Working through edits to a designed minibinder, one question at a time

The target is a cyclophilin-like domain-containing protein from Pseudomonadota.

Target sequence: MKIRIHVDGQIATAALYDNASAKDFAALLPLSLTLTNYAQIERIAYLPRRLHPEGIATGVPVTTGDIAYYSPWGNLAVFVESGDAEYSGGLVQLGRLETGLPLLQRPGPLKVRIERMAD

Starting binder, the first lead: GIDQKKLKELIEEFKKLLEENGVELEVPENATIFELMRAVVYVAQGAKENGDKELFEKLKEIITKIYELHGGNSKYMRIKYKDIMQ

The two are predicted to dock like this:
């Protein structure tokens, strides 16, 4: 399941995983969001509703390009830097960026439009 | 590892500060030290943006305690600490 992320007339692409939370996120698309800087590691935005968290991933380090949902806050997180952080199980992996990471590494806030890729 | 008693004390200190300042933010009961730092830094960024200097200074104190509790050998912790303290 592929998505496009429009940033200032340019396009990043990502692949969503085949899990319940990623499907629930896809059901919200298309979305217009403002991604804000959260340190040099994350770009975050609250979603218009909480996702139904199933298959919560635990103990797996995040890496640059990961797209996740932090269920305690109800926010989408795009990781633009990697680290050694560990999460208690509230961080759900939704997918990964395939192209366009530098577009999301720019200082924010970043106005984005996210949509499912047409067949 | 991480001294879990001290970690829980810092979580409770942070939660009390949230309540005192009317900030609604969930901190998981079993939050890791990384999740705690993430939450404290998030609120500190907001306090700075809103000009709430008293809250910001209190949050900087908590960030320092978290950083010291962890021991400072993590890329994540270093980045989060620098983001607020510098």
């Amino acid at each position: 399941m592929k998505i496009r992320i429009h940033v200032d007339g340019q396009i990043a692409t990502a692949a969503l995983y085949d899990n319940a939370s990623a499907k629930d996120f896809a059901a919200l698309l298309p979305l217009s969001l403002t991604l804000t800087n959260y340190a040099q590691i994350e770009r975050i935005a609250y979603l218009p509703r909480r996702l139904h968290p199933e298959g919560i991933a635990t103990g797996v380090p995040v890496t640059t390009g990961d797209i996740a949902y932090y269920s305690p806050w109800g926010n989408l997180a795009v990781f633009v830097e990697s680290g050694d952080a560990e999460y208690s199980g509230g961080l759900v992996q939704l997918g990964r960026l395939e192209t366009g990471l530098p577009l999301l590494q720019r200082p924010g806030p970043l106005k984005v439009r996210i949509e499912r890729m047409a067949d | 590892g991480i001294d879990q008693k001290k970690l829980k004390e810092l979580i409770e200190e942070f939660k009390k500060l949230l309540e005192e300042n009317g900030v609604e933010l969930e901190v998981p009961e079993n939050a890791t030290i990384f999740e705690l730092m993430r939450a404290v830094v998030y609120v500190a960024q907001g306090a700075k943006e809103n000009g709430d200097k008293e809250l910001f200074e209190k949050l900087k104190e908590i960030i320092t305690k978290i950083y010291e509790l962890h021991g400072g050998n993590s890329k994540y912790m270093r980045i989060k600490y620098k983001d607020i303290m510098q």

Structures and outcomes alike are computed with a prediction model, not measured, and real binding may differ.

Is the F34Y+Q45E mutant predicted to be a better binder than the current lead? Both positions lie on the binder's second helix. The lead has no reliable predicted pose, so what Phe34 and Gln45 touch cannot be said.

No, the two are predicted to be on par, and the lead stays. The mutant has no reliable pose either, so the contacts offer no explanation. Chemically, one edit adds a hydroxyl to an aromatic ring and the other adds a negative charge.

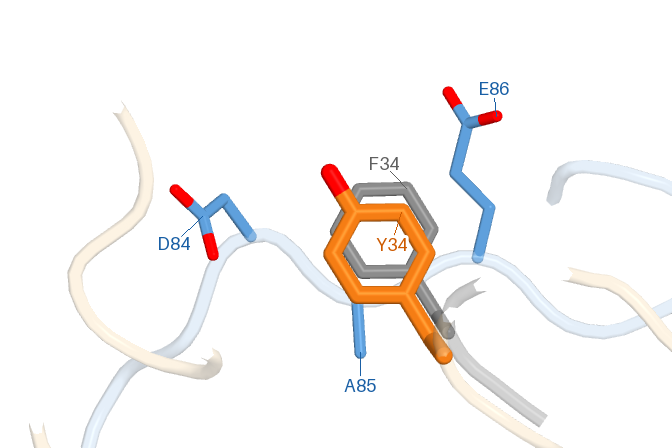
Close-up of F34Y, with the old side chain gray, the new one orange and the target's Asp84, Ala85 and Glu86 blue. Dashes in these pictures mark polar contacts in a single prediction; a bond that most other predictions lack is treated as absent in the text.

Does L25W+E35N cost anything in predicted binding to the target? Leu25 sits in a loop of the binder and Glu35 on its second helix. Their contacts in the lead are still unknown, for want of a trustworthy pose.

Yes, binding is predicted to be lost, by a plain margin, and the lead is kept. No dependable pose appears for the mutant. One edit brings in a much larger side chain and the other removes a charge, but nothing here separates their effects.

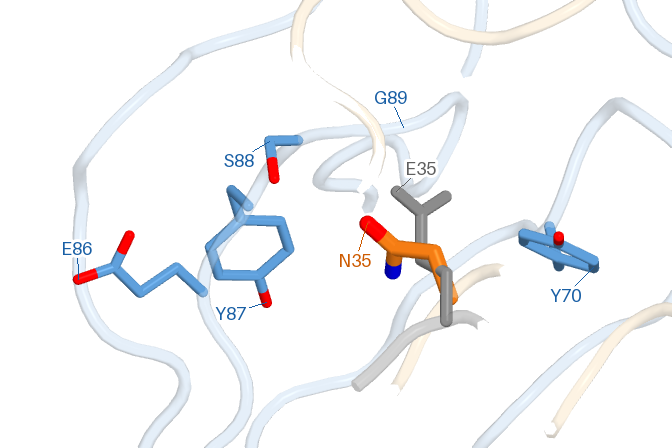
Close-up of E35N, with the target's Tyr70, Glu86, Tyr87, Ser88 and Gly89.

True or false: Y42F+K80M would cost the binder some of its predicted binding. Tyr42 is on the second helix and Lys80 on the fourth, again with no contacts that can be read in the lead.

False; the mutant is predicted to gain binding, plainly, and becomes the current lead. Contacts can now be read: the binder's Phe42 rests against the target's Tyr38, Ile44 and Trp73, and Met80 against Tyr38, Ala39 and Ile41. A likely reason is that two less polar side chains suit this largely hydrophobic surface, though the edits came together and cannot be credited singly.

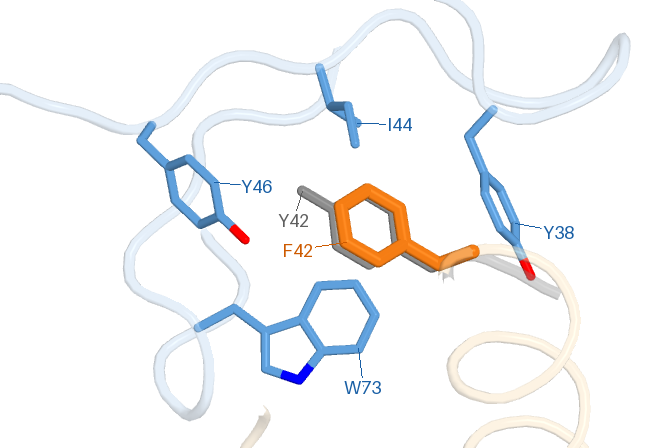
Close-up of Y42F, with the target's Tyr38, Ile44, Tyr46 and Trp73.

A request to check H70K: is this mutant predicted to bind better than the current lead? His70 is in a binder loop and has no lasting contact with the target.

Yes, it is the better binder by prediction, and by a large margin, so H70K is carried forward. Yet Lys70 has no lasting contact either. The change shows elsewhere: the binder's Tyr76 now packs against the target's Glu81 and Ser82 and hydrogen-bonds to the backbone of Glu81, while Arg38 loses its packing on Tyr70 and Met80 its packing on Ala39. How a lysine at position 70 would bring this about, the contacts do not show.

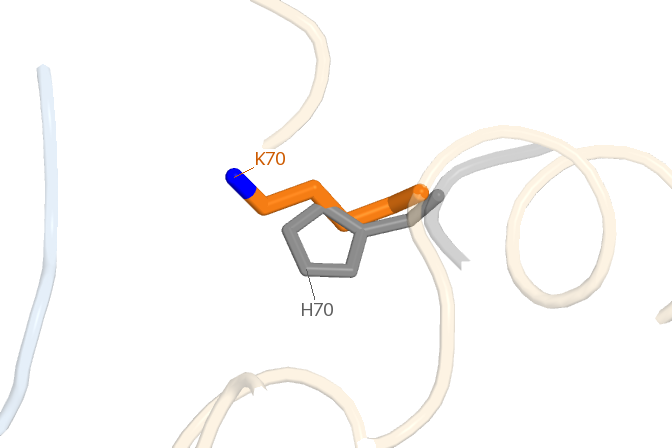
Close-up of H70K, where no target residue is close enough to be drawn.

Does L25F cost anything in predicted binding? In the lead, the loop residue Leu25 packs against the target's Trp73.

Yes, a large loss is predicted, and the lead is unchanged. Phe25 still packs on Trp73, but the binder's Glu26 leaves the target's Pro72, and Tyr76 loses its contacts with Glu81. Perhaps the bulkier aromatic ring fits less well here and disturbs its surroundings.

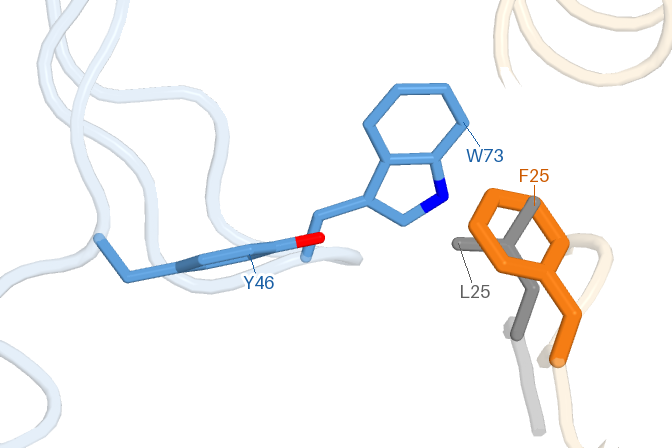
Close-up of L25F, with the target's Tyr46 and Trp73.

True or false: R38D would cost the binder some of its predicted binding. Arg38, on the second helix, packs on the target's Tyr38 and Trp73, forms a salt bridge with Glu42, and makes a hydrogen bond to Tyr38 through its own backbone.

True; binding is predicted to be largely lost, and Arg38 stays. No reliable pose remains. The likely reason is charge: an aspartate would put a negative group near the target's negative Glu42, where a positive one had paired with it.

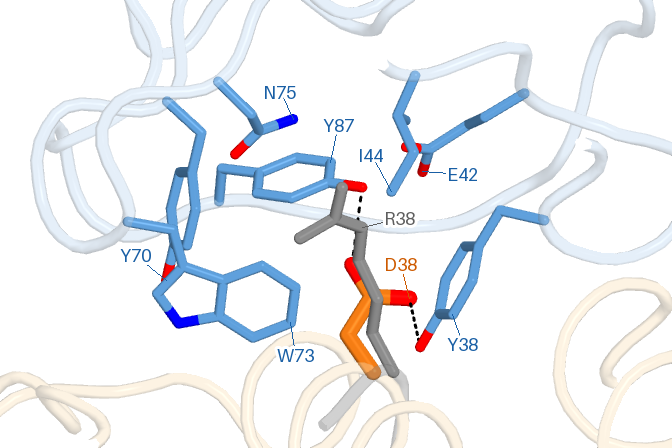
Close-up of R38D, with the target's Tyr38, Glu42, Ile44, Tyr70, Trp73, Asn75 and Tyr87.

Is the D83E mutant a better binder than the current lead, going by the prediction? Asp83 is on the fourth helix and packs on the target's Ala39.

No, it is predicted to be much poorer, and the lead stands. Glu83 still packs on Ala39, but the binder's Lys75 loses its packing on the target's Glu81, and Tyr76 its packing and hydrogen bond there. Since the charge is the same, the extra length of glutamate is the likelier culprit.

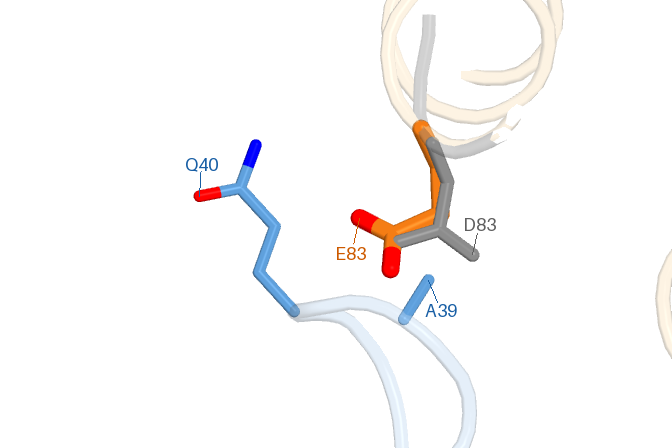
Close-up of D83E, with the target's Ala39 and Gln40.

Does E26V+D83S cost the binder any predicted binding? Glu26, in a loop, packs on the target's Pro72 and hydrogen-bonds to Trp73 through its backbone. Asp83 packs on Ala39.

Yes, much of it is predicted to go, and neither edit is kept. Oddly, both new residues keep the contacts of the old ones. What disappears is the binder's Tyr76 packing on the target's Glu81 and Ser82, with its hydrogen bond to the Glu81 backbone. Both edits remove a negative charge, which may matter, but their shares cannot be told apart.

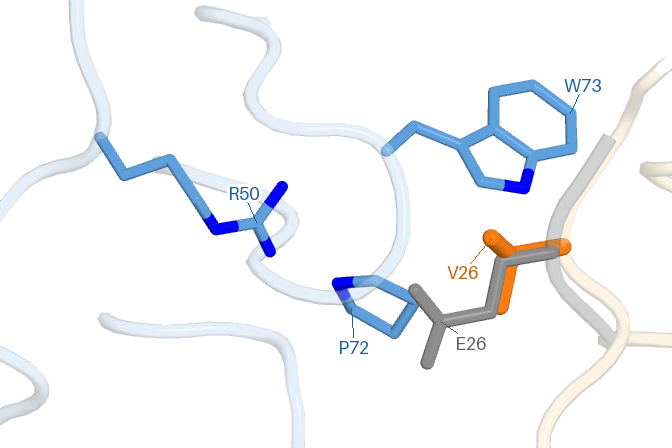
Close-up of E26V, with the target's Arg50, Pro72 and Trp73.

True or false: A39L would cost the binder some of its predicted binding. The binder's Ala39, on the second helix, packs on the target's Trp73.

True, and the predicted loss is large; the alanine stays. Leu39 actually touches more, packing on both Tyr70 and Trp73. Meanwhile the binder's Thr32 loses its contacts with the target's Glu86 and Tyr87. The larger side chain probably needs room that the lead's fit does not offer.

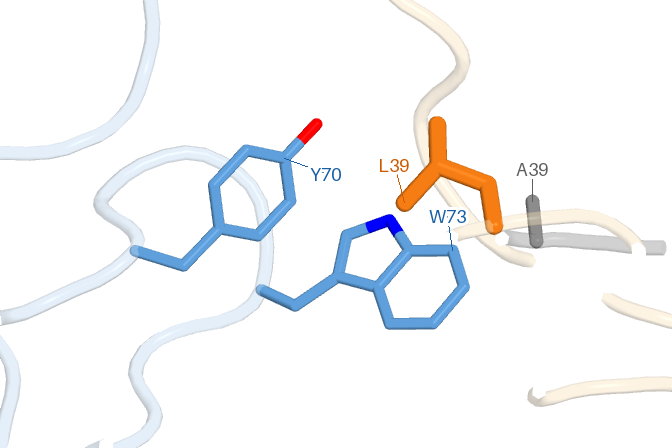
Close-up of A39L, with the target's Tyr70 and Trp73.

Would P28V make a better binder than the current lead, as far as prediction can tell? Pro28 is a loop residue packing on the target's Pro72.

No, they are predicted to be on par, so the lead is retained. Val28 packs on Pro72 just as the proline does, and the binder's Tyr76 picks up a contact with the target's Val62. Both side chains are compact and nonpolar, which probably explains the tie.

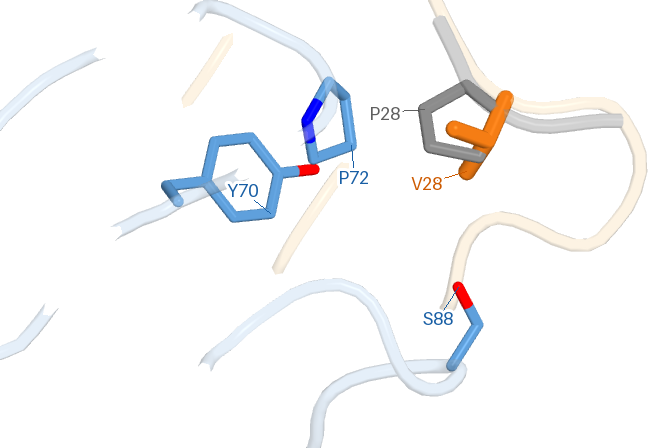
Close-up of P28V, with the target's Tyr70, Pro72 and Ser88.

Does F34H+V41I+F42I cost anything in predicted binding? All three positions are on the second helix. Phe34 packs on the target's Ala85 and Tyr87, Val41 on Tyr38, and Phe42 on Tyr38, Ile44 and Trp73.

Yes, a large loss is predicted, and the lead keeps all three residues. His34 holds Ala85 and gains a hydrogen bond to the Glu86 backbone but gives up Tyr87; Ile41 stays on Tyr38; Ile42 no longer reaches Ile44. The binder's Tyr76 also swaps Glu81 and Ser82 for the target's Tyr38. Losing aromatic rings may be part of the reason, but the three edits cannot be separated.

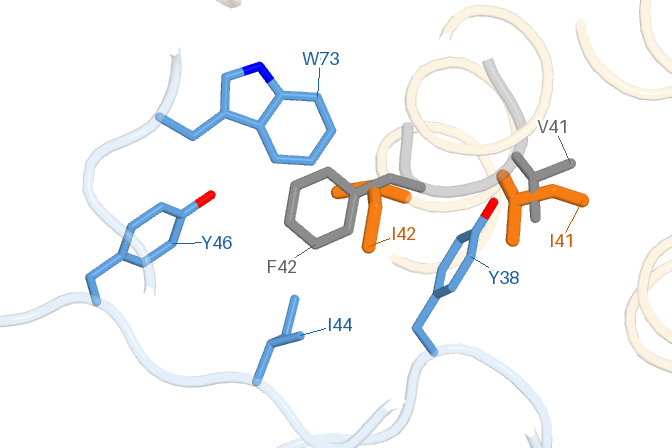
Close-up of V41I and F42I, with the target's Tyr38, Ile44, Tyr46 and Trp73.

True or false: T32S would cost the binder some of its predicted binding. Thr32, in a loop, hydrogen-bonds to the backbone of the target's Glu86 and packs on Glu86, Tyr87 and Ser88.

True; the predicted loss is large, and the threonine stays. Ser32 keeps the hydrogen bond but none of the packing, as might be expected when a methyl group is removed. The binder's Tyr76 also loses its hydrogen bond to the Gly83 backbone.

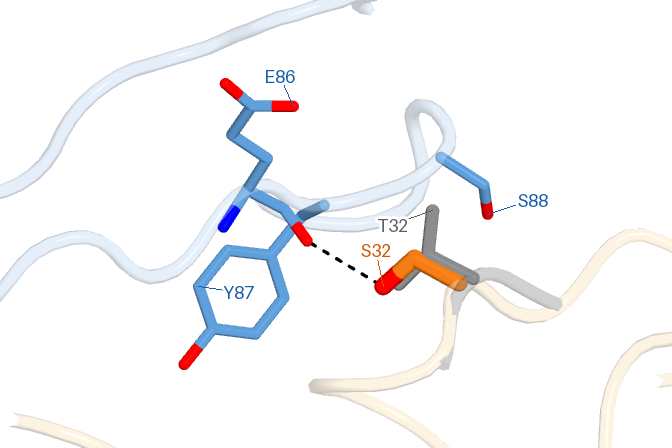
Close-up of T32S, with the target's Glu86, Tyr87 and Ser88.

Is P28L+A31P+R38H predicted to beat the current lead? Pro28 packs on the target's Pro72, and Ala31, in the same loop, only grazes Ser88. Arg38 packs on Tyr38 and Trp73, has its salt bridge with Glu42, and bonds to Tyr38 through its backbone.

Yes, it is plainly the better binder by prediction, and it becomes the current lead. Leu28 stays on Pro72, and Pro31 has no lasting contact. His38 keeps the backbone bond, packs on Tyr70 as well as Tyr38 and Trp73, and hydrogen-bonds to Glu42 in place of the salt bridge. The added aromatic packing may help, but some neighboring contacts vanish and no edit can be credited alone.

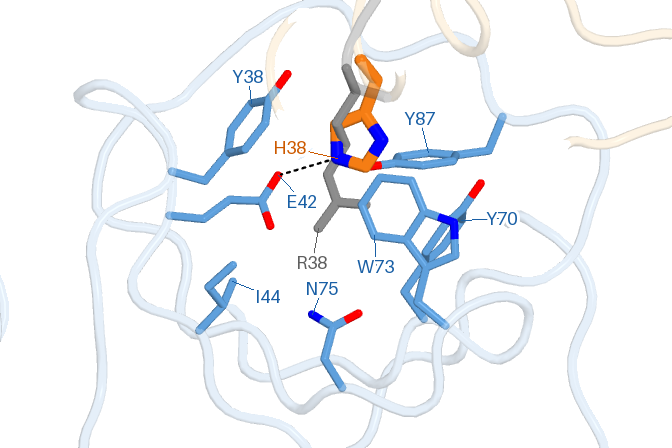
Close-up of R38H, with the target's Tyr38, Glu42, Ile44, Tyr70, Trp73, Asn75 and Tyr87.

Does E19K+H38R+G46K cost anything in predicted binding? Glu19, on the first helix, and Gly46, on the second, have no lasting target contact. His38 has the contacts just described.

Yes, binding is predicted to fall, plainly though not drastically, and the lead is kept. Lys19 and Lys46 touch nothing lasting. Arg38 regains the salt bridge with the target's Glu42 and adds contacts with Tyr87, but gives up packing on Tyr70 and Trp73. That lost packing may outweigh the regained charge pairing, though the other two edits could contribute.

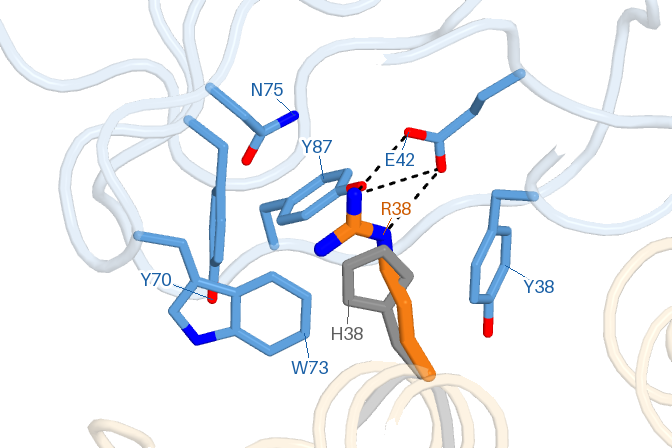
Close-up of H38R, with the target's Tyr38, Glu42, Tyr70, Trp73, Asn75 and Tyr87.

True or false: F42W would cost the binder some of its predicted binding. Phe42 packs on the target's Tyr38, Ile44 and Trp73.

True; a large loss is predicted, and Phe42 remains. Trp42 packs on the same three residues, so the contacts do not explain the drop. Tryptophan's greater size is the natural suspect.

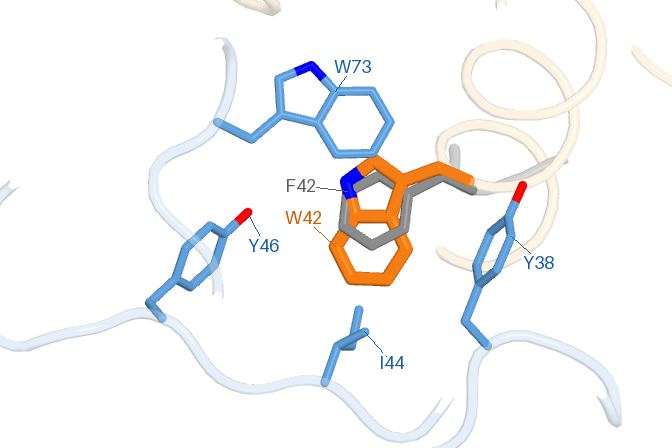
Close-up of F42W, with the target's Tyr38, Ile44, Tyr46 and Trp73.

Is the L28K+E35Q+H38F mutant predicted to be a better binder than the current lead? Leu28 packs on the target's Pro72. Glu35 packs on Tyr87 and Ser88 and hydrogen-bonds to Ser88, both side chain and backbone. His38 packs on Tyr38, Tyr70 and Trp73 and hydrogen-bonds to Glu42.

No, it is predicted to be far poorer, and the lead holds. No reliable pose survives. One plausible cause is that phenylalanine's side chain cannot hydrogen-bond to Glu42, but the other two edits may matter as much.

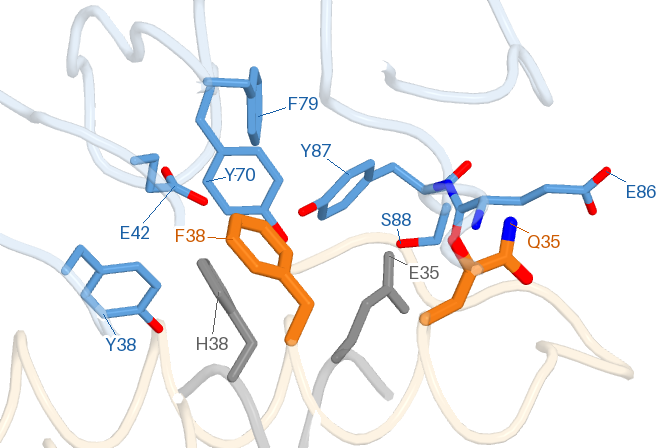
Close-up of E35Q and H38F, with the target's Tyr38, Glu42, Tyr70, Phe79, Glu86, Tyr87 and Ser88.

Does E26Y+E35K+S74T cost the binder any predicted binding? Glu26 bonds to the target's Trp73 through its backbone, Glu35 has its contacts with Tyr87 and Ser88, and the loop residue Ser74 hydrogen-bonds to Asp84.

Yes, a large loss is predicted, and all three residues stay as they were. The mutant has no dependable pose. Reversing the charge at position 35 may be harmful, but the edits arrived together and the blame cannot be divided.

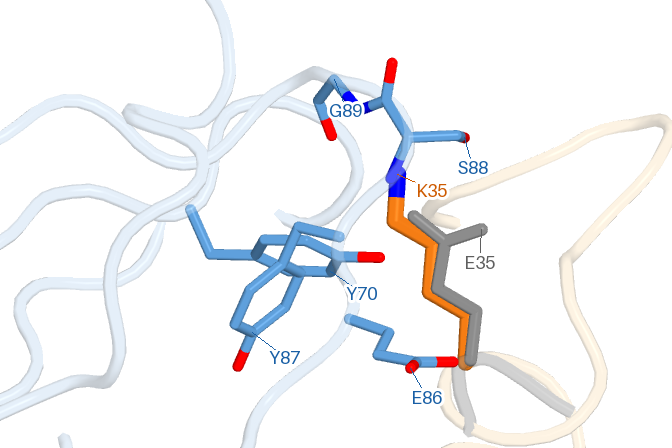
Close-up of E35K, laid onto the earlier design's pose, with the target's Tyr70, Glu86, Tyr87, Ser88 and Gly89.

The best design overall is therefore the one that took in Y42F+K80M, then H70K, then P28L+A31P+R38H. It is predicted to be far better than the start.

Final binder: GIDQKKLKELIEEFKKLLEENGVELEVLENPTIFELMHAVVFVAQGAKENGDKELFEKLKEIITKIYELKGGNSKYMRIMYKDIMQ

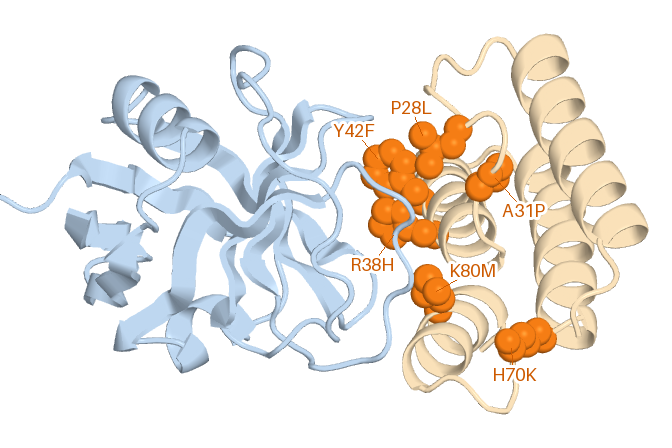
The whole final complex, with the target pale blue, the binder pale orange, and the side chains that differ from the start shown as orange spheres.

What, then, do the predictions favor against this target? At the center, they favor a phenylalanine at binder position 42, against the target's Tyr38, Ile44 and Trp73: tryptophan alone does badly, and isoleucine fails in company. Around Trp73 they favor a leucine at 25 and a small alanine at 39, since a larger side chain at either is costly.

Position 38 needs a partner for the target's Glu42. Aspartate alone is ruinous in the model; histidine seems preferable to arginine, but only from combined edits. Position 28 needs a nonpolar side chain on Pro72: proline and valine tie, leucine belongs to the best design, and lysine appears only in a losing trio.

Toward the target's Glu86 to Ser88, threonine at 32 supplies both a hydrogen bond and packing, and serine falls short. Glutamate at 35 is the safe choice, as every replacement tried sits in a losing combination. On the fourth helix, aspartate at 83 should stay, since even glutamate is costly. Lys75 and Tyr76, which meet the target's stretch from Glu81 to Asp84, were never changed, but several losing mutants loosen Tyr76's hold, so it is worth protecting. Lysine at 70 is strongly favored over histidine, for reasons the contacts leave open.

What to avoid is negative charge facing Glu42, and extra bulk where the fit is already close. Keeping a contact is no guarantee: several mutants keep theirs and are still predicted to bind far less well.